# Mutating an antibody Fv against a Bacteroidaceae carboxypeptidase-like regulatory domain

The target was a carboxypeptidase-like regulatory domain-containing protein from Bacteroidaceae, and the sequence used may represent a single domain of it.

Target sequence: MVVAANESSSPHADAIESILQQKTINGKVLDATGEPIIGANVLVKGTTNGTITDIDGKFTLNVPTECVLQISYIGFNTQEIKVTS

The starting antibody Fv was: VH: DVQLQESGPSLVKPSQTLSLTCSVTGDSISNHRSSWIRKFPGNRLEYMGFVRRRGRTYYNPSLKSRISITRDTSKNQYYLDLNSVTTEDTATYYCANSEEDYWGQGTLVTVSA VL: DIVLTQSPATLSVTPGNSVSLSCRASQSVYNILHWYQQKSHESPRLLIKYASTLESGIPSRFSGSGSGTDFTLSINSVETEDFGMYFCQQDVQDTLTFGGGTKLEIK

This is the structural model for those sequences.
């Protein structure tokens, strides 16, 4: 399982009063042959904030500025990706 | 800059095969998912199917026995064949690379005796 | 198949007012829900991807929210250029589907 993730441009946030800044993370999950893994679980560790990969193996999440993403799919070892500011 | 353009007949008789071409410039069709989408007269959109960058196809189950999507990477074109058309297939047909939000301008195909 | 139900079917609004458009999925699509705009005689245009991510070049008066089965597209201070059709779309599975659309028209 190959995971590539990157940050997109800063979110367009209007209200900044005491709200923790979130950022948008984009990623792609592929198998060893380069085919997309559809429906892989992408979860912010320790939370209920998560999604799955789409038909292109892509995911997008709004996450805290520092967190760990857990990426799992049946038959693959779970991967953890540290997101830093 | 990526551009997509549909071409083909504007009038097809019932029971015939509707054949359309999407010509792509500015990027290789091998780099993206290549889709066909249609809009019916009542403004309903239907995702017809696609071919992935490595050639695997997906077809909407409602069309699965009638649809074929193929491509020619040397011409940077991909194609729609829809067999056994009826008047219910009258629609504006779009080719699209929805991963990057590139769409053709659409071509109206009328199915009429 | 995942059915996307949009409401209302038609929304009449005076320019300057704000509106919200609803899209409900028959089963969870997580955040894999996209919003398109289609004006008369134009091709569809992506507005919002993955429920809430604004596409580059789309005015900030557009925003999206929701996850799972219940999603909202919001337009702050509607402008005359915003009238047209709005569609939600999911690609969680190979059975890609669109909602039935909401027509935004001048009141």
């Amino acid at each position: 399982m190959v995971v590539a993730a990157n940050e997109s441009s800063s979110p367009h946030a209007d209200a900044i009063e005491s709200i923790l800044q979130q950022k948008t993370i984009n990623g792609k999950v592929l198998d060893a042959t380069g085919e997309p893994i559809i429906g892989a679980n992408v979860l912010v560790k320790g939370t209920t904030n998560g999604t799955i990969t789409d038909i292109d193996g892509k995911f997008t999440l709004n996450v805290p500025t520092e967190c760990v993403l857990q990426i799992s799919y049946i038959g693959f070892n779970t991967q953890e990706i540290k997101v830093t500011s | 800059d990526v551009q997509l353009q549909e071409s083909g007949p504007s009038l097809v008789k019932p029971s015939q095969t509707l054949s359309l071409t999407c010509s792509v410039t500015g990027d290789s069709i091998s780099n993206h998912r290549s889709s066909w989408i249609r809009k019916f007269p009542g403004n309903r959109l239907e995702y017809m199917g696609f071919v992935r960058r490595r050639g695997r196809t997906y077809y909407n189950p409602s069309l699965k026995s009638r649809i074929s999507i193929t491509r020619d990477t040397s011409k940077n074109q991909y194609y729609l064949d829809l067999n056994s058309v009826t008047t219910e297939d009258t629609a504006t047909y779009y080719c699209a690379n929805s991963e990057e939000d590139y769409w053709g301008q659409g071509t109206l195909v009328t199915v009429s005796a | 198949d995942i059915v996307l139900t949009q409401s209302p079917a038609t929304l009449s609004v005076t320019p300057g007012n704000s509106v919200s458009l609803s899209c409900r999925a028959s089963q969870s699509v997580y955040n894999i829900l996209h919003w398109y705009q289609q004006k008369s005689h134009e091709s569809p245009r992506l507005l919002i991807k993955y429920a809430s991510t604004l596409e580059s070049g789309i005015p900030s008066r557009f925003s999206g929210s929701g996850s799972g089965t219940d999603f909202t597209l919001s337009i702050n201070s509607v402008e005359t250029e915003d009238f047209g059709m709005y569609f939600c779309q999911q690609d969680v599975q190979d059975t890609l589907t669109f909602g039935g659309g909401t027509k935004l028209e001048i009141k």

The site combined strand residues, including Thr51 to Asp54, Lys58 and Thr60, with the loop residues Glu35, Pro36, Ile38, Ile55 and Asp56. Numbering is sequential along each chain and follows no antibody scheme. Antibody residues are marked VH or VL, and unmarked residues belong to the target.

All structures and binding effects described here were predicted by computation, not measured. Each mutant was made from the running best, initially the starting Fv, and compared with it.

## VH Arg56 to Lys

VH Arg56, in CDR-H2, had no stable contact with the target. Its replacement by lysine was predicted to be tolerated but brought no gain, and was not kept. The lysine only grazed Glu35, so exchanging one long, positive side chain for another probably changed little.

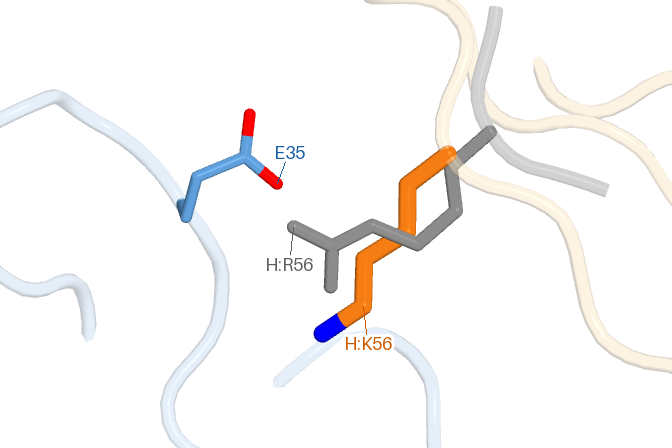
VH Arg56 to Lys beside Glu35, with the old side chain in gray, the new one in orange and target residues in blue. These views use one predicted model apiece and draw its polar contacts as dashes; a bond that most other predictions lack is treated as absent in the text.

## VL Tyr50 to Leu

In CDR-L2, VL Tyr50 donated a hydrogen bond to Asp54 and rested against Thr60. The leucine mutant ranked far lower and was discarded. No reliable binding pose emerged, leaving its contacts unknown. Leucine has neither the hydroxyl nor the flat ring of tyrosine, and either loss may have mattered.

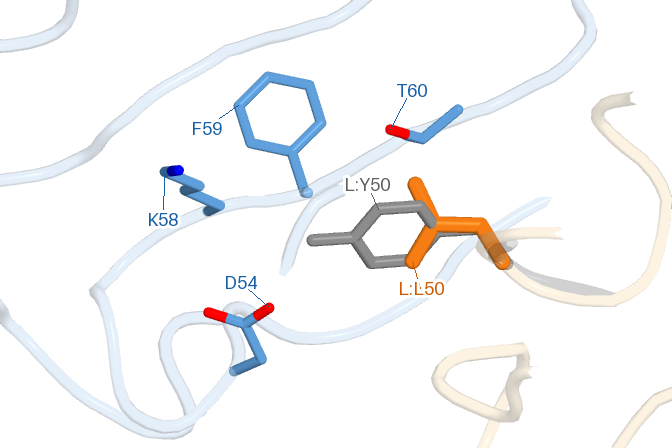
VL Tyr50 to Leu, overlaid on the earlier design's pose, with Asp54, Lys58, Phe59 and Thr60.

## VL Asn31 to His

VL Asn31, in CDR-L1, formed hydrogen bonds with Thr51 and the backbone of Thr60. Histidine here was predicted to be severely damaging, and asparagine stayed. The new residue made no lasting contact, and VL Tyr50 also lost its packing against Thr60. The bulkier ring probably could not place its polar atoms where the amide had fitted.

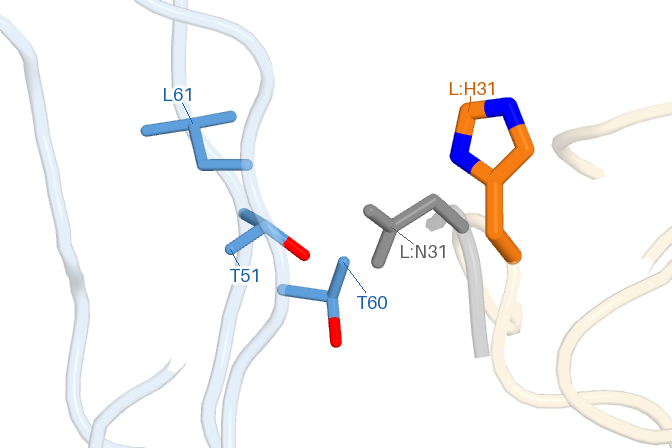
VL Asn31 to His, shown with Thr51, Thr60 and Leu61.

## VH Arg54 to Ser

VH Arg54 of CDR-H2 lay along Gly34 and Glu35, with a hydrogen bond to the Thr33 backbone and a salt bridge to Glu35. The serine mutant outperformed the running best in silico and took its place. Serine made just a hydrogen bond to Glu35, so the contacts alone did not explain the gain. A short side chain may have cost less to immobilize, or eased crowding in an arginine-rich loop.

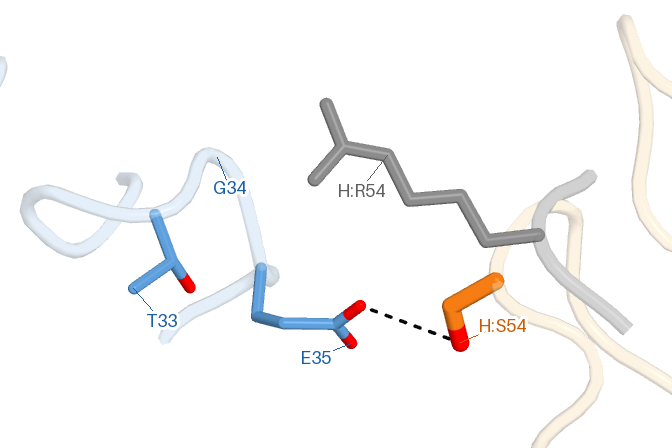
VH Arg54 to Ser, shown with Thr33, Gly34 and Glu35.

## VH Arg53 to Ser

The neighboring VH Arg53 held its positive charge close to that of Lys28. With serine in its place, the design ranked about level, and the mutation was not adopted. Serine removed the like-charge pairing but found no partner of its own. Any repulsion had probably been weak, as it often is between flexible side chains in water.

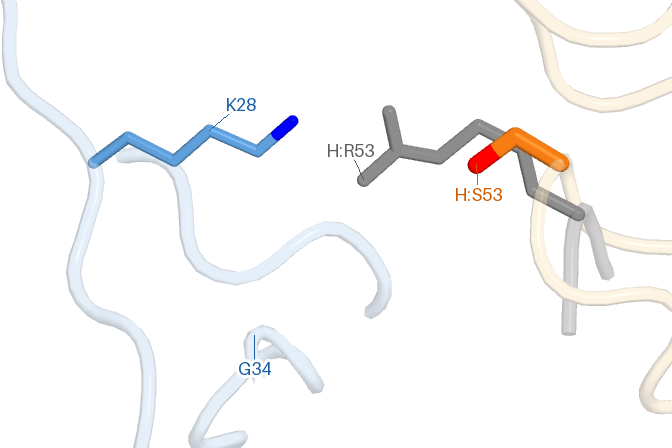
VH Arg53 to Ser near Lys28 and Gly34.

## VL Val92 to Phe

VL Val92, in CDR-L3, made glancing contact with Ile52 and Ile55. The phenylalanine mutant underperformed by a wide margin in silico and was dropped. Its ring packed against Ile52, and VH Arg52 gained contact with Pro36, but VH Arg33 lost its packing on Ile55 and VH Glu99 its packing on Asp56. The added bulk seemed to have shifted the Fv on the target.

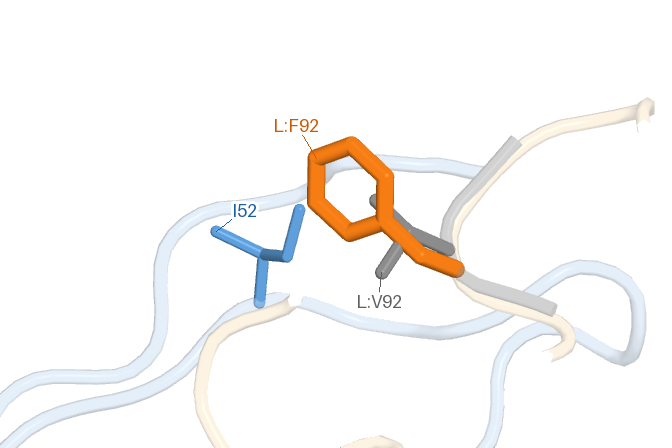
VL Val92 to Phe beside Ile52.

## VH Phe50 to Met

VH Phe50, in CDR-H2, pressed against Ile55. Mutation to methionine was predicted to be highly damaging and was not retained. Methionine still reached Ile55, as VH Tyr58 now did, while the packing of VH Arg33 moved from Ile55 to Asp56. A rigid aromatic ring probably shaped the pocket around Ile55 better than a flexible chain of similar hydrophobicity.

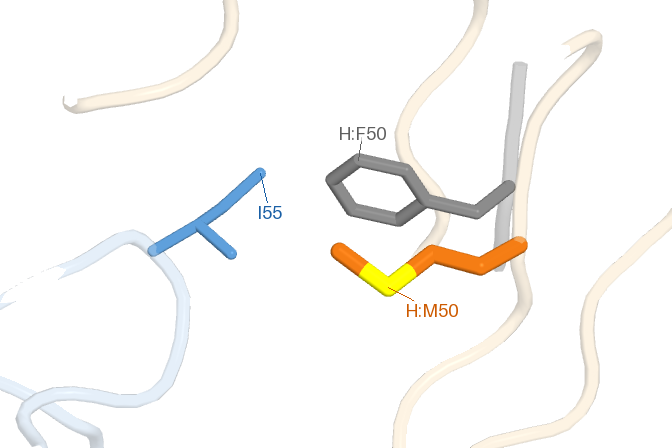
VH Phe50 to Met beside Ile55.

## VL Gln93 to Val

VL Gln93 of CDR-L3 only brushed Ile55. Valine left the ranking essentially unchanged, so glutamine remained. The contact with Ile55 was as marginal as before, suggesting that this position lay too far to the edge for a small hydrophobic group to help.

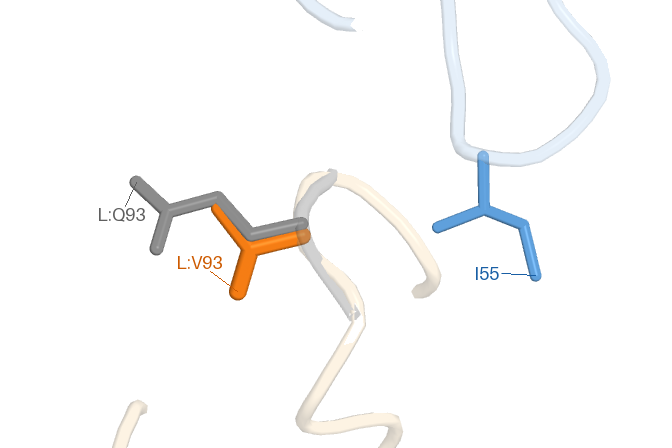
VL Gln93 to Val near Ile55.

## VL Leu96 to Phe

Further along CDR-L3, VL Leu96 packed against Ile55. The phenylalanine mutant ranked much lower and was set aside. Although the ring still met Ile55, VL Asp91 lost its backbone-to-backbone hydrogen bond with that residue and no longer sat near Asp56, and VH Glu99 stopped packing on Asp56. The larger side chain probably kept this target loop from seating fully.

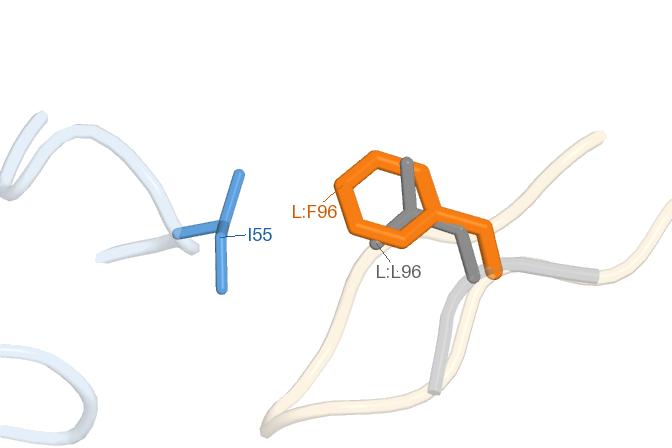
VL Leu96 to Phe beside Ile55.

## VL Tyr30 to Ile

VL Tyr30, in CDR-L1, lay against Thr51 and Ile52. Isoleucine was predicted to be damaging, and the running best stood. The same target residues remained in contact, so the cause was not evident. A broad ring may simply have covered this stretch of strand better than a branched side chain.

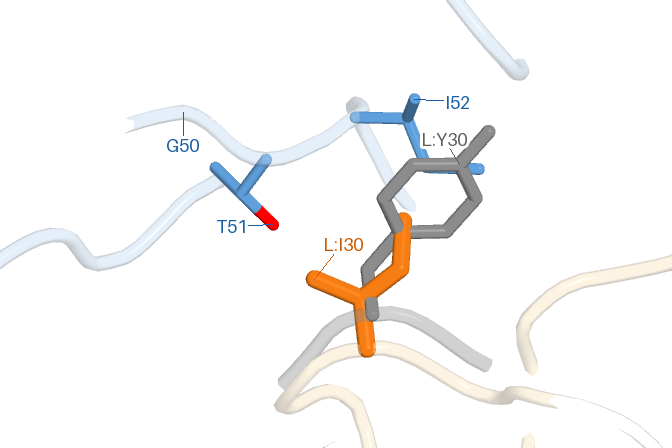
VL Tyr30 to Ile, shown with Gly50, Thr51 and Ile52.

## VL Ile32 to Leu

VL Ile32, also in CDR-L1, packed against Ile52 and Asp54. The predictions treated leucine as neutral, and it was not carried forward. Leucine preserved that packing, as might be expected of an isomer. VL Asp91 lost its backbone hydrogen bond to Ile55 but also its proximity to the like-charged Asp56, and these changes may have offset each other.

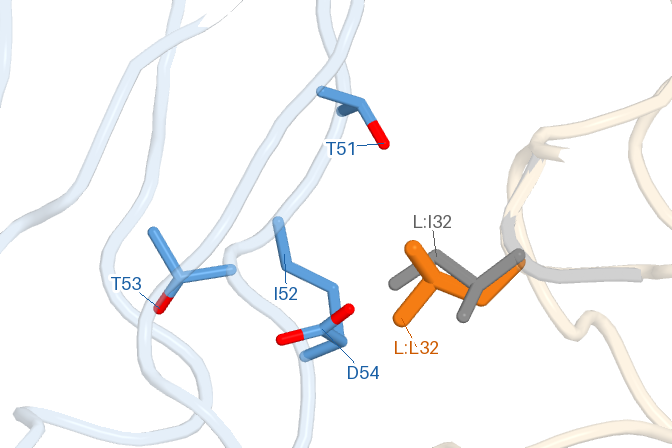
VL Ile32 to Leu, shown with Thr51, Ile52, Thr53 and Asp54.

## VL Thr53 to Gln

VL Thr53 of CDR-L2 scarcely reached Thr60. The glutamine mutant performed much like the running best in silico and did not replace it. Its longer side chain formed a hydrogen bond with Asn26, but such a bond at the rim of an interface probably offered little over bonding to water.

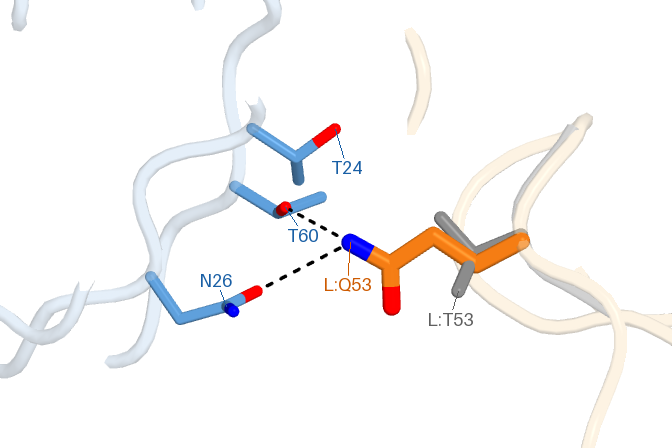
VL Thr53 to Gln, shown with Thr24, Asn26 and Thr60.

## VL Asp94 to Leu

VL Asp94, in CDR-L3, was in faint contact with Ile55. Leucine was predicted to be advantageous, and this mutant, which also carried VH Ser54, became the running best. The leucine packed against Ile55, and VL Val92 now packed against Ile52. Replacing a carboxylate with a hydrocarbon group probably extended the hydrophobic enclosure of Ile55, and it also removed a negative charge from the vicinity of an acidic loop.

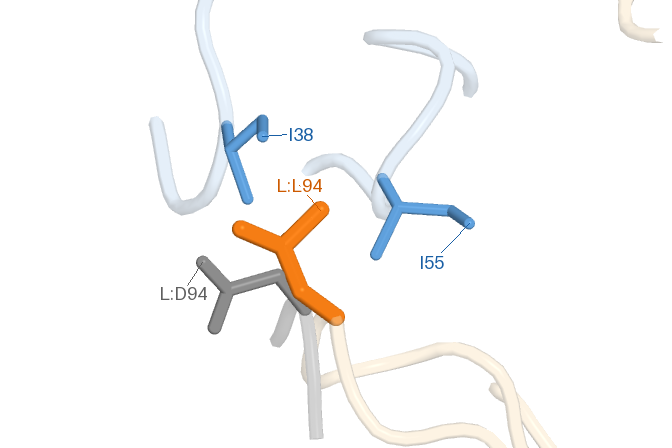
VL Asp94 to Leu, shown with Ile38 and Ile55.

## VL Asn31 to Thr

VL Asn31 still bridged Thr51 and the Thr60 backbone through hydrogen bonds. With threonine, the design ranked lower, and the mutation was rejected. Threonine only skimmed Thr51, and a salt bridge that VH Arg56 had by then formed with Glu35 disappeared. As histidine had also lost the local hydrogen bonds, the position appeared to need the particular reach and geometry of the asparagine amide.

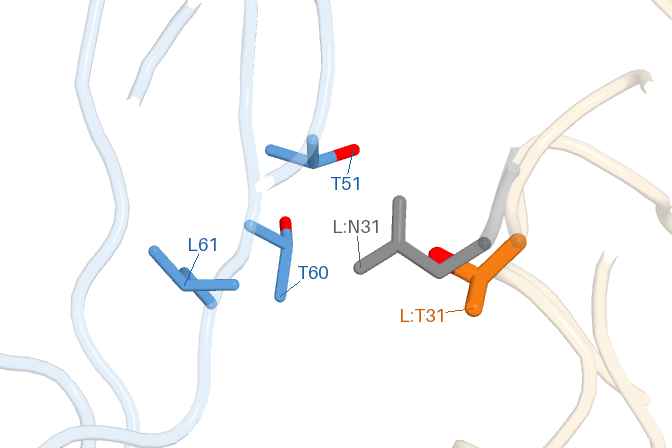
VL Asn31 to Thr, shown with Thr51, Thr60 and Leu61.

## VL Tyr50 to Arg

VL Tyr50, with its hydrogen bond to Asp54 and packing on Thr60, was next changed to arginine. This mutant ranked far below the running best and was not kept. Yet arginine formed a salt bridge with Asp54, hydrogen-bonded to Thr60 and the Lys58 backbone, and packed against Phe59 and Thr60, while VH Arg52 gained contact with Pro36. These contacts did not account for the result, though burying a flexible, charged group may have cost more than they returned.

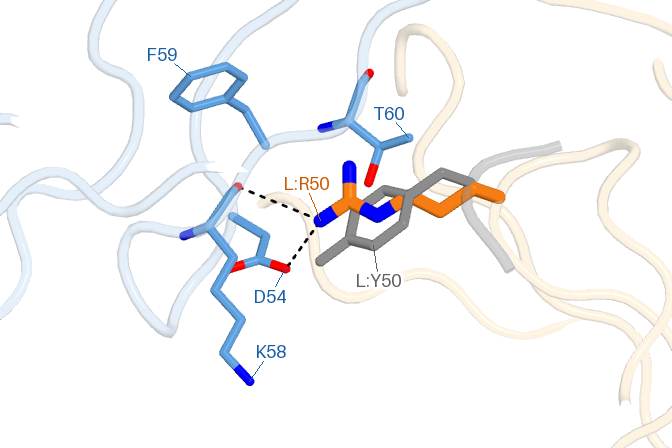
VL Tyr50 to Arg, shown with Asp54, Lys58, Phe59 and Thr60.

## VL Tyr50 to Met

Methionine was also tried in place of VL Tyr50 and its contacts with Asp54 and Thr60. The mutant underperformed in silico, so tyrosine was retained. Methionine kept the packing on Thr60 but offered Asp54 no hydrogen bond. Together with leucine and arginine, it suggested that the site preferred a rigid ring and a neutral hydrogen-bond donor in the same side chain.

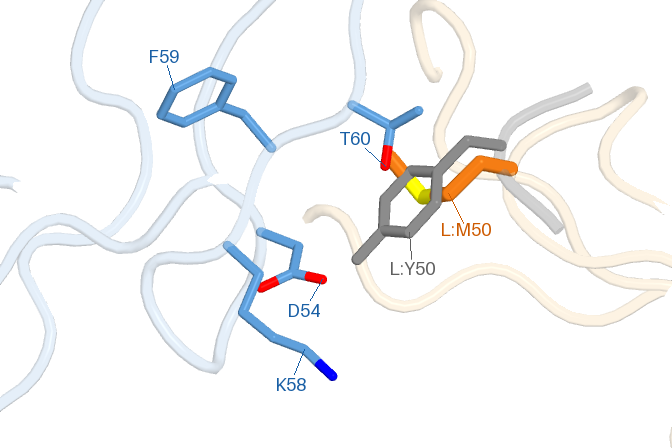
VL Tyr50 to Met, shown with Asp54, Lys58, Phe59 and Thr60.

## The resulting design

The best design overall combined VH Arg54 to Ser with VL Asp94 to Leu. It ranked far higher than the starting Fv, and its interface was predicted with confidence.

Final sequence: VH: DVQLQESGPSLVKPSQTLSLTCSVTGDSISNHRSSWIRKFPGNRLEYMGFVRRSGRTYYNPSLKSRISITRDTSKNQYYLDLNSVTTEDTATYYCANSEEDYWGQGTLVTVSA VL: DIVLTQSPATLSVTPGNSVSLSCRASQSVYNILHWYQQKSHESPRLLIKYASTLESGIPSRFSGSGSGTDFTLSINSVETEDFGMYFCQQDVQLTLTFGGGTKLEIK

Beyond the mutated positions, VH Arg52 had gained a salt bridge to Asp56 and VH Arg56 one to Glu35, whereas the original salt bridge between VH Glu99 and Lys58 was absent.

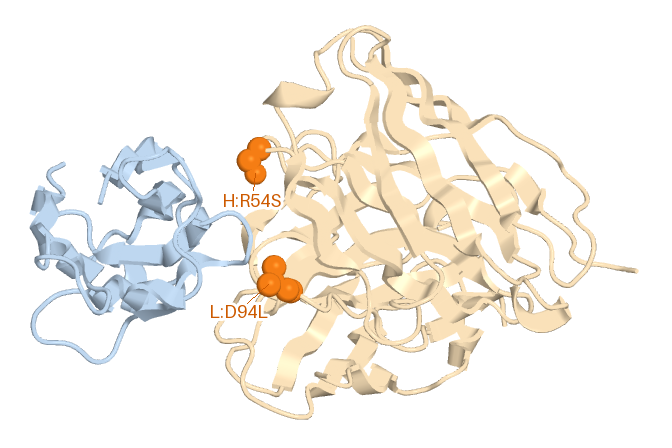
The whole final complex, with the target in pale blue, the Fv in pale orange and the side chains that differ from the start as orange spheres.

## What the predictions favored at this site

The predictions favored a close-fitting, largely hydrophobic enclosure for Ile55, with an aromatic ring at VH 50 and leucines at VL 94 and VL 96. VH Arg33 and VL Asp91 also packed there, and VH Arg33 and VH Arg52 paired with Asp56, although none of these three was mutated.

Along the strands, the preferred residues were tyrosine at VL 30 over Thr51 and Ile52, asparagine at VL 31 between Thr51 and Thr60, and tyrosine at VL 50 against Asp54 and Thr60. Either isoleucine or leucine served at VL 32. Beside Glu35, a small polar serine was favored over arginine at VH 54, while the mutations tried at VH 53, VH 56, VL 53 and VL 93 made little difference.

The changes to avoid, according to the predictions, were added bulk at VL 92 or VL 96, replacement of VL Asn31, and loss of the rings at VH 50, VL 30 or VL 50, even where the substitute appeared to make more contacts.